# Minibinder mutations against a Streptomyces CdiI immunity protein

The target is a CdiI immunity protein domain-containing protein from Streptomyces.

Target sequence: MHFGVVVAILYCVQFSRELGESEVERIARMMLEQPFYDLTTEEEYASITAALAEDSWDRDLSWQPHDESSVRDFLRRLLERLDELRPWREPPFRALGLDR

Starting minibinder: SEFEEFLEFVENLNEGGVEFFVNQPYEEGDEEPSPPLISLSSAKYSVEEIKEILRKAKDKAKRPLVLAAIDADGNILKRVRVQ

A model of the two together, with the target as the first chain:
């Protein structure tokens, strides 16, 4: 589990006025095409799931404007959107550089 | 400068699993928030590639930029605003 996935997502939306459906779609597409760090999309999905299972986050997130309840709702909708986009295209295929 | 300090941080980074971001902050009058201009993984790019990409982004920027380095545990290792 890598909480850095949540922080990276928040960094990408720190300047968004609201965490709406357009932001859900934008981040979902980003994670499918260019997962953060050296992780697969499955590993990122699992990291978000694990973060949502925690009752509270023992991290300082005051550097960005969205409150924790809004962030949690956003992450749940993000997981739902990622599930709608299954099957995800190419984890093994992109590792070989044979992308369409 | 803040930018050169960030490049020195990149040069001296000894760990993998760092994501680098370049953002253009929202300004009054903008219709939509800007996404990160660049998102780079230290696992996928060399130090010299990261530095070159950052230099090009700064040279092309028409607004101040925010640069950040974030590790996989969620720590913001460095964050600077550059003109």

All structures and binding effects described here are computed predictions, not experimental observations.

## Contacts around target Phe15 and Cys12

Round 1 tests P25I, and the binder is predicted to end up binding about as well as before. Ile25 rests against target Phe15, as proline did. Binder Asn23 gains a hydrogen bond to the backbone of target Tyr11, while binder Ala72 loses touch with target Tyr37. The starting sequence remains the working design.

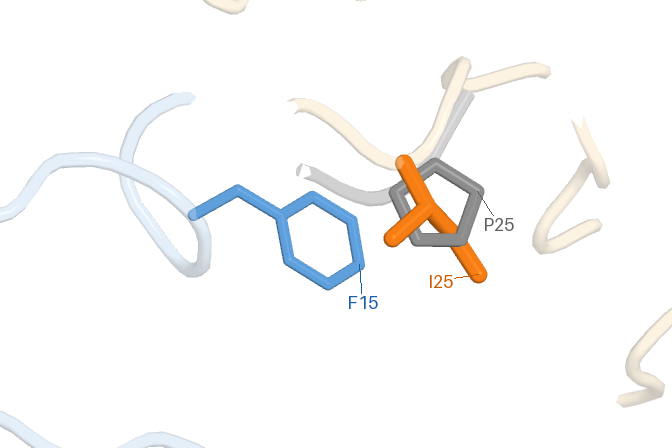
P25I beside target Phe15, with the old side chain in gray, the new one in orange and target residues in blue. Dashes in these pictures mark polar contacts in a single prediction; some don't hold up in repeat predictions, and the text doesn't count them.

In round 2, introducing P36E/S39E/A43E/L67V lowers the predicted affinity. Glu39 forms a hydrogen bond to target Gln34, but positions 36 and 43 give up their contacts with target Cys12 and Asp38, and Val67 only grazes target Tyr11. The binder shifts, and its Glu19 loses a hydrogen bond to the backbone of target Tyr37. Repulsion between Glu43 and the target's Asp38 may contribute, although no single mutation can be blamed. The set is dropped.

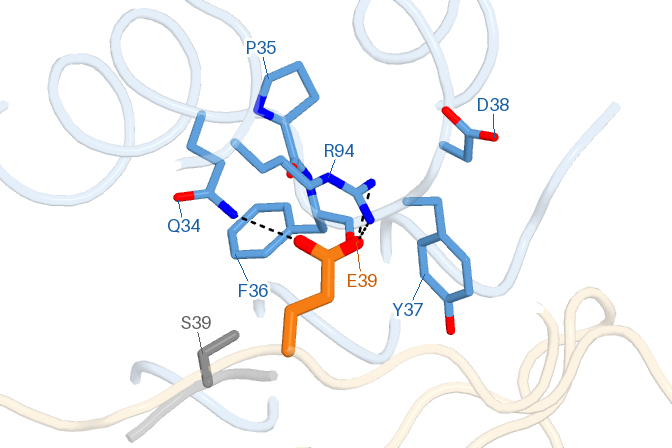
S39E with target residues including Gln34, Phe36 and Tyr37.

Round 3 examines P36K, for which the predicted outcome is essentially no change in affinity. Lysine does not keep the proline's contact with target Cys12, but neighboring binder Leu37 now meets target Cys12 and Met30, which may compensate. Pro36 stays.

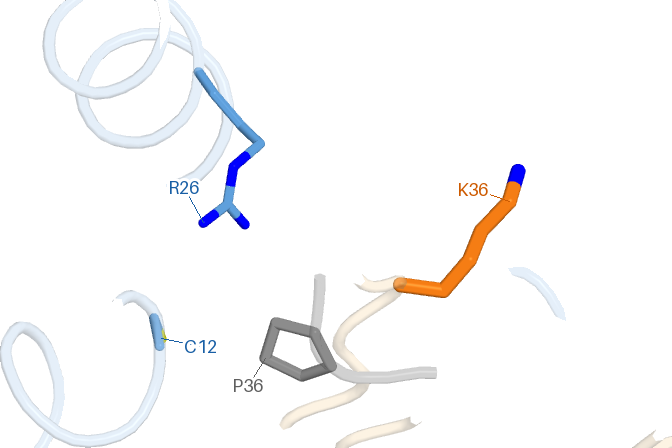
P36K with target Cys12 and Arg26.

## The loops near target Gly4 and Trp63

As for I76L in round 4, modelled binding is about the same as before. Ile76 lies against target Trp63, whereas leucine leaves that ring and merely brushes target Tyr11. The tryptophan contact therefore seems to contribute little. The working design is unchanged.

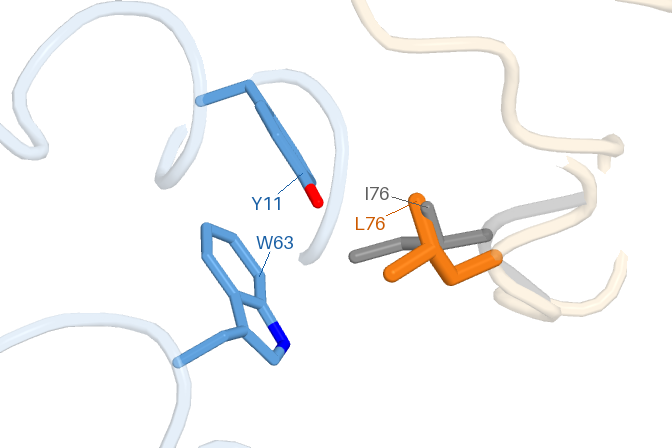
I76L with target Tyr11 and Trp63.

Introducing P35Y/A43I/A72V/I76V in round 5 keeps the predicted affinity roughly level. Tyr35 and Ile43 retain the existing contacts with target Arg26 and Asp38, respectively. Val72, like alanine, touches target Tyr37 and makes a backbone hydrogen bond with target Gly4, while Val76 falls short of target Trp63. The three enlarged side chains find no new partners, and none of the four mutations is kept.

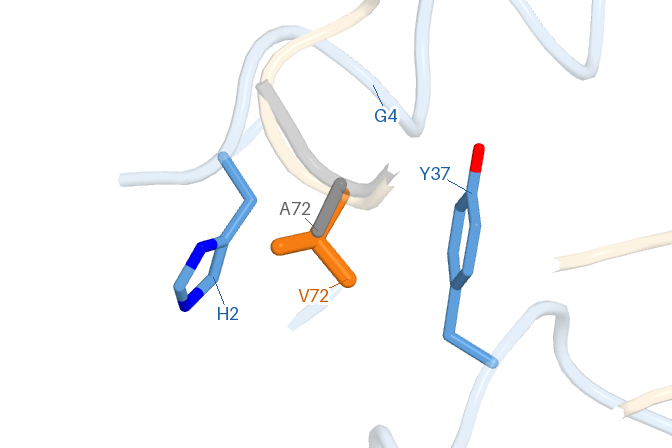
A72V with target His2, Gly4 and Tyr37.

Round 6 combines Q24Y/D30Y/D73S/G74F, and the predicted outcome is a large loss of affinity. The original residues make only glancing contacts with the target: Gln24 with Phe15, Asp30 with Arg17, and Asp73 and Gly74 around Phe3 and Gly4. The variant cannot be placed reliably, so its contacts are unknown. Replacing a loop glycine with phenylalanine could strain the backbone or crowd the target, but that is conjecture. The set is discarded.

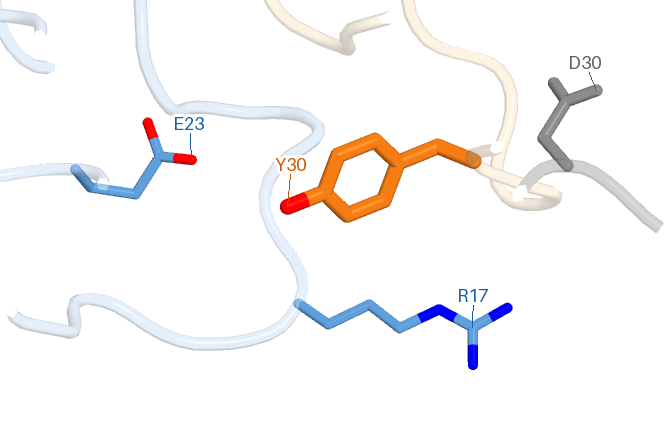
D30Y near target Arg17 and Glu23, with the variant laid onto the earlier design's pose.

With A72L in round 7, the binder is expected to bind better. Leucine preserves the backbone hydrogen bond with target Gly4 and the contact with target Tyr37, and also reaches target His2 and Leu39. Its extra length probably buries surface that alanine and valine leave uncovered. This variant becomes the working design.

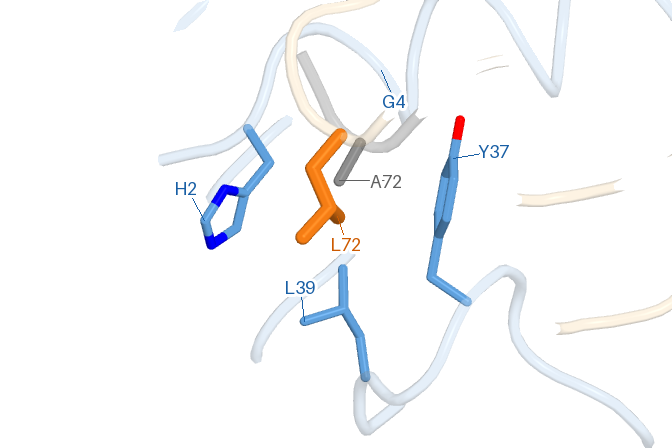
A72L among target His2, Gly4, Tyr37 and Leu39.

## Strand 1, its neighbors and the target's aromatic residues

In round 8, introducing F21L/Y26R/S41D/G74A sharply lowers the predicted affinity, and no dependable binding mode emerges. In the working design, Phe21 sits against target Ala8, Tyr11 and Phe36, and Ser41 against target Tyr37. Tyr26 and Gly74 make only marginal contacts. Losing the aromatic ring at position 21 is a plausible cause, but this set also adds two charges and again replaces Gly74. It is not carried forward.

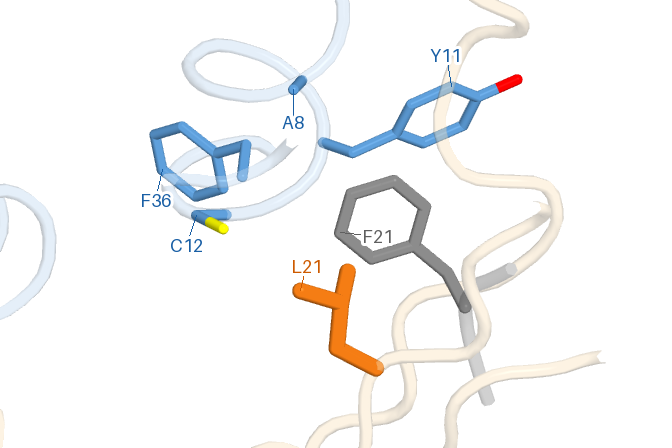
F21L with target Ala8, Tyr11, Cys12 and Phe36.

Round 9 tests N23V, and the prediction is little or no change in affinity. Asn23 contacts target Phe15 in the working design, and valine touches both that ring and target Tyr11. A nonpolar side chain suits these neighbors, yet valine may be too small to gain much from them. Asn23 is retained.

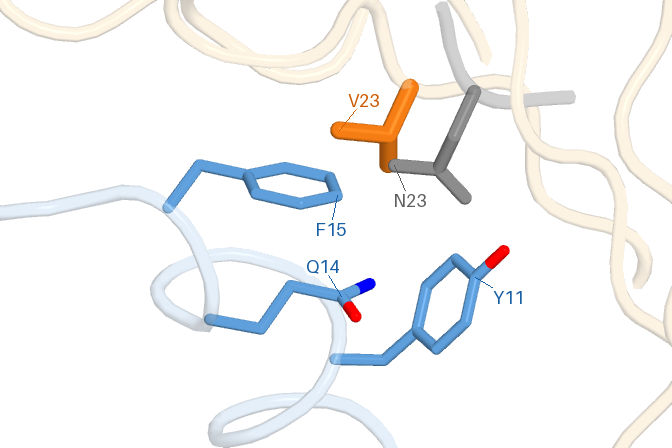
N23V with target Tyr11, Gln14 and Phe15.

As for G17R/E19R/F21S/S41N in round 10, the binder ends up with weaker predicted binding. New hydrogen bonds reach the target backbone, from Arg17 to Asp38, from Arg19 to Pro35 and Phe36, and from Asn41 to Tyr37. However, the bond from binder Glu19 is gone, and Ser21 keeps only target Tyr11, losing Ala8 and Phe36. The added polar contacts may be unable to repay the lost hydrophobic burial, though no mutation is isolated. The set is dropped.

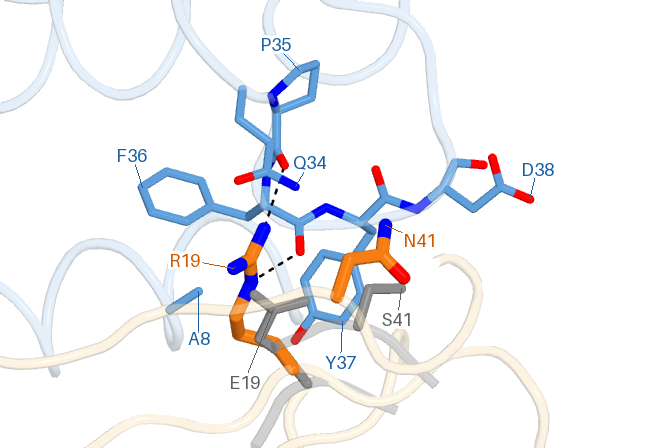
E19R and S41N with target residues including Pro35, Phe36, Tyr37 and Asp38.

Introducing Y26I/P36E/D73N/I76V in round 11 leaves the computed affinity about where it was. Ile26 sits more closely against target Phe15 than tyrosine does, and Asn73 stays as peripheral as aspartate. Glu36 and Val76 lose target Cys12 and Trp63, respectively. Together with rounds 3 and 4, this suggests that both contacts are dispensable. The working design stands.

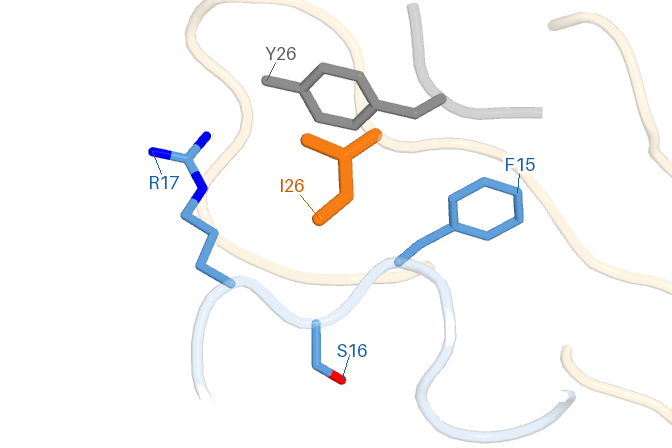
Y26I with target Phe15, Ser16 and Arg17.

Round 12 examines P33Y, with essentially no change in affinity predicted. Pro33 only skims target Phe15, whereas tyrosine lies against target Ser16 and Glu23. Covering these polar residues with a ring apparently offers little, and Pro33 stays.

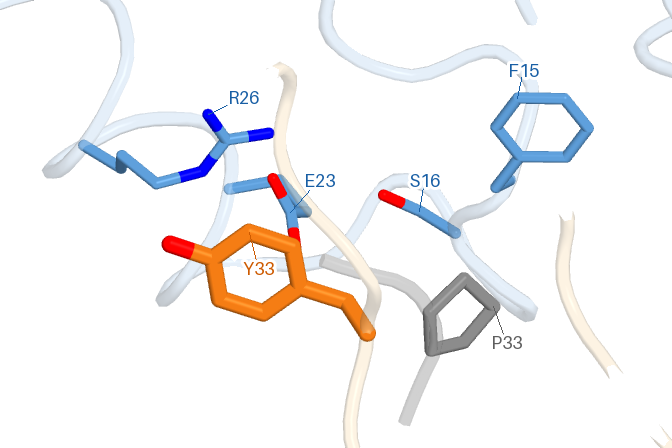
P33Y with target Phe15, Ser16, Glu23 and Arg26, the old binder laid onto the new pose.

With G17N/N23F/P35R/A43K in round 13, modelled binding improves. Gly17 hardly reaches target Tyr37, but Asn17 rests against it and forms a hydrogen bond to target Asp38. Phe23 contacts target Tyr11 as well as Phe15. Lys43 keeps the alanine's contact with target Asp38 and offers a complementary charge, while Arg35 remains against target Arg26 despite their like charges. This round cannot apportion the gain, and all four mutations enter the working design.

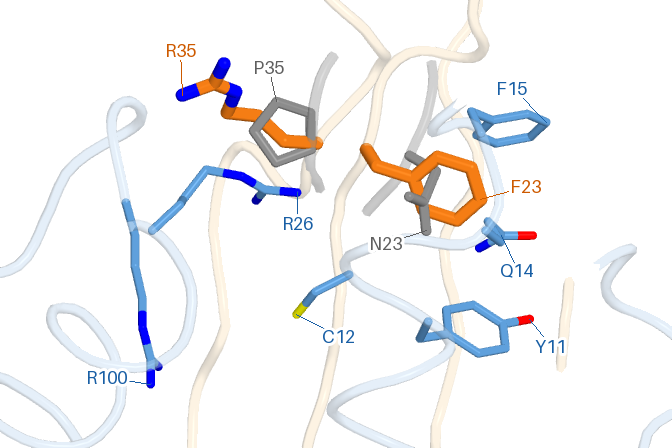
N23F and P35R with target residues including Tyr11, Phe15 and Arg26.

In round 14, introducing F23V lowers the predicted affinity. Valine still touches target Tyr11 and Phe15, but presumably covers less of their rings than phenylalanine does. Binder Asn17 also moves its hydrogen bond from the side chain of target Asp38 to the backbone. Since valine was no better than asparagine in round 9, the result supports a role for Phe23 in the round 13 gain. Phe23 is kept.

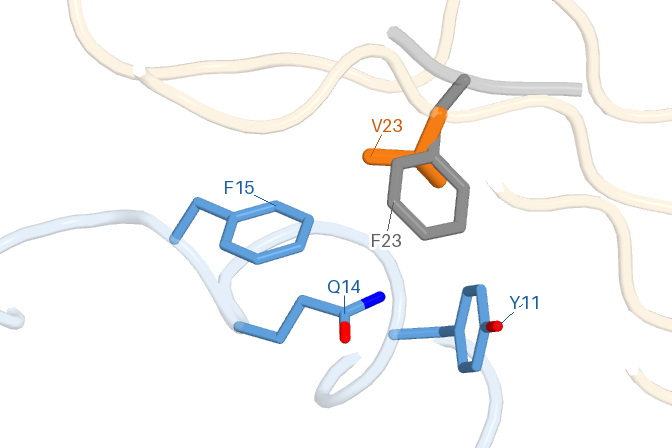
F23V with target Tyr11, Gln14 and Phe15.

## The flanking loops and strand 2

Round 15 combines E19D/P33I/A68V/L72M, for which a large loss of affinity is predicted. The variant has no reliable placement. In the working design, Glu19 forms a hydrogen bond to the backbone of target Tyr37, and Pro33, Ala68 and Leu72 meet target Ser16, Tyr11 and His2, respectively. Aspartate might be too short for that bond, or valine too bulky beside target Tyr11, but the causes cannot be separated. The set is discarded.

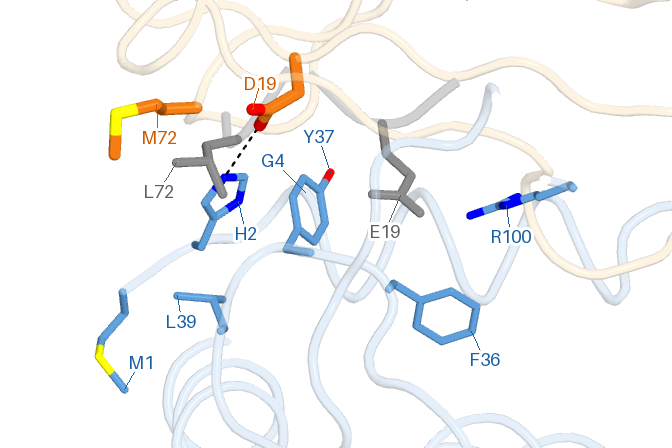
L72M and E19D with target residues including His2, Gly4, Phe36 and Tyr37.

As for Y26P in round 16, the binder is predicted to bind better. Proline settles against target Phe15, which tyrosine only grazes. Isoleucine made the same contact in round 11 without a net gain, albeit alongside other mutations, so proline may also help by stiffening the loop. Pro26 joins the working design.

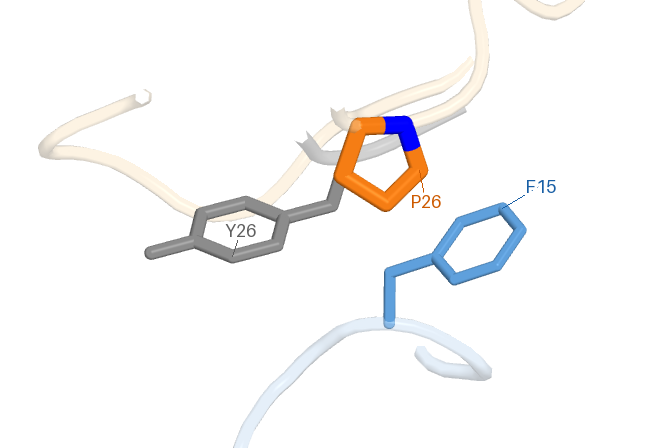
Y26P beside target Phe15.

Introducing L37A in round 17 reduces the expected affinity. Neither leucine nor alanine has a persistent contact with the target here, so the contacts do not explain the loss. Leu37 may support strand 2 within the binder, and it is retained.

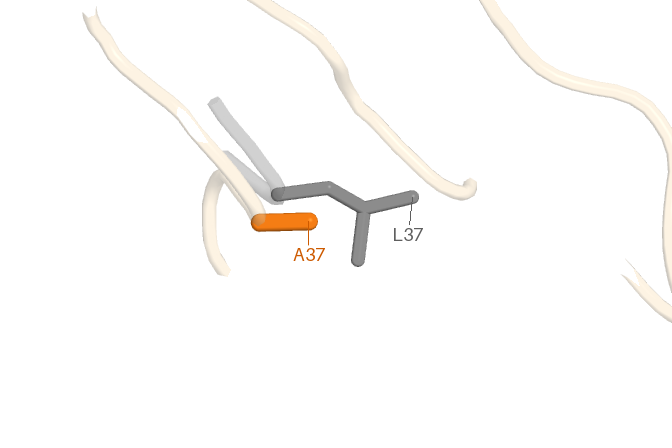
L37A, with no target residue close enough to be drawn.

Round 18 tests S39P, and the predicted outcome is a large loss of affinity. Ser39 has no lasting target contact, and proline only brushes target Met30, Phe36 and Leu96. Proline lacks a backbone amide hydrogen and fits poorly within most strands, so distortion of strand 2 is a likely explanation. Ser39 stays.

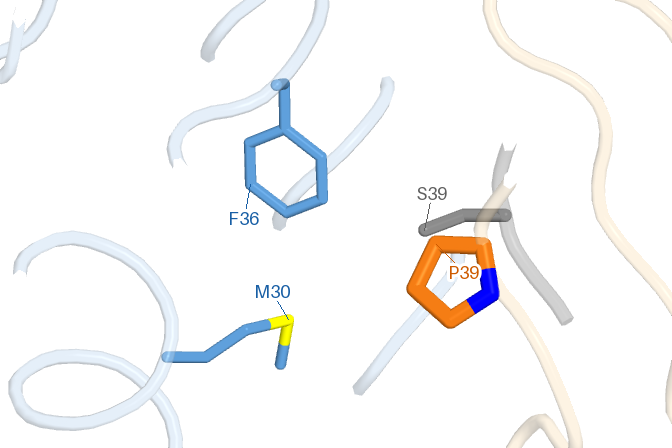
S39P with target Met30 and Phe36.

## The assembled interface

The best design is the working design from round 16, carrying G17N/N23F/Y26P/P35R/A43K/A72L. It is predicted to bind far better than the starting sequence, with a confidently modelled interface.

Final minibinder: SEFEEFLEFVENLNEGNVEFFVFQPPEEGDEEPSRPLISLSSKKYSVEEIKEILRKAKDKAKRPLVLAAIDLDGNILKRVRVQ

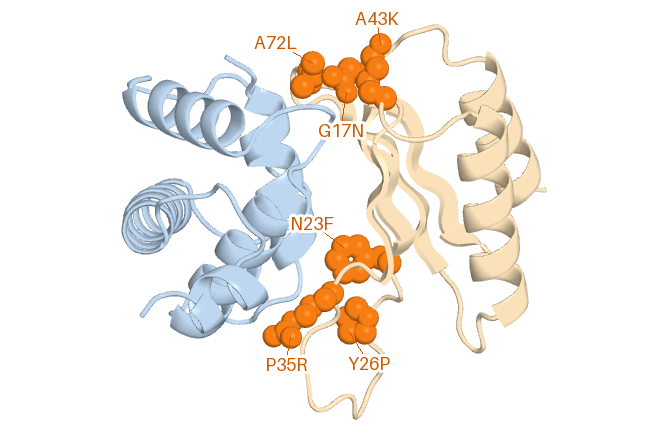
The final complex, with the target in pale blue, the binder in pale orange and side chains that differ from the start as orange spheres.

The predictions favor a binder that covers the target's aromatic residues with well-fitted nonpolar side chains. Position 23 does better with phenylalanine than valine against target Tyr11 and Phe15, position 26 favors proline beside Phe15, and position 72 favors leucine reaching target His2 and Tyr37. Binder Phe21, Ala68 and Ile70 complete the surface around target Tyr11. Both sets that replace Phe21 fare worse, which argues for keeping its ring, although it is never changed alone.

Polar contacts center on target Tyr37, whose backbone forms hydrogen bonds with binder Glu19, Lys44, Ile70 and Asp71, while the backbone of binder Leu72 pairs with target Gly4. Beside target Asp38, the favored design has a hydrogen-bonding Asn17 and a positive Lys43, neither tested separately. Binder positions 25, 33, 36 and 76 accept substitutions with little predicted effect.

The predictions disfavor shrinking Phe23, trimming Leu37 and placing proline at position 39, even though the last two sites hardly meet the target. More tentatively, they argue against replacing Gly74, shortening Glu19, putting an acidic residue beside target Asp38, or trading aromatic burial for extra hydrogen bonds.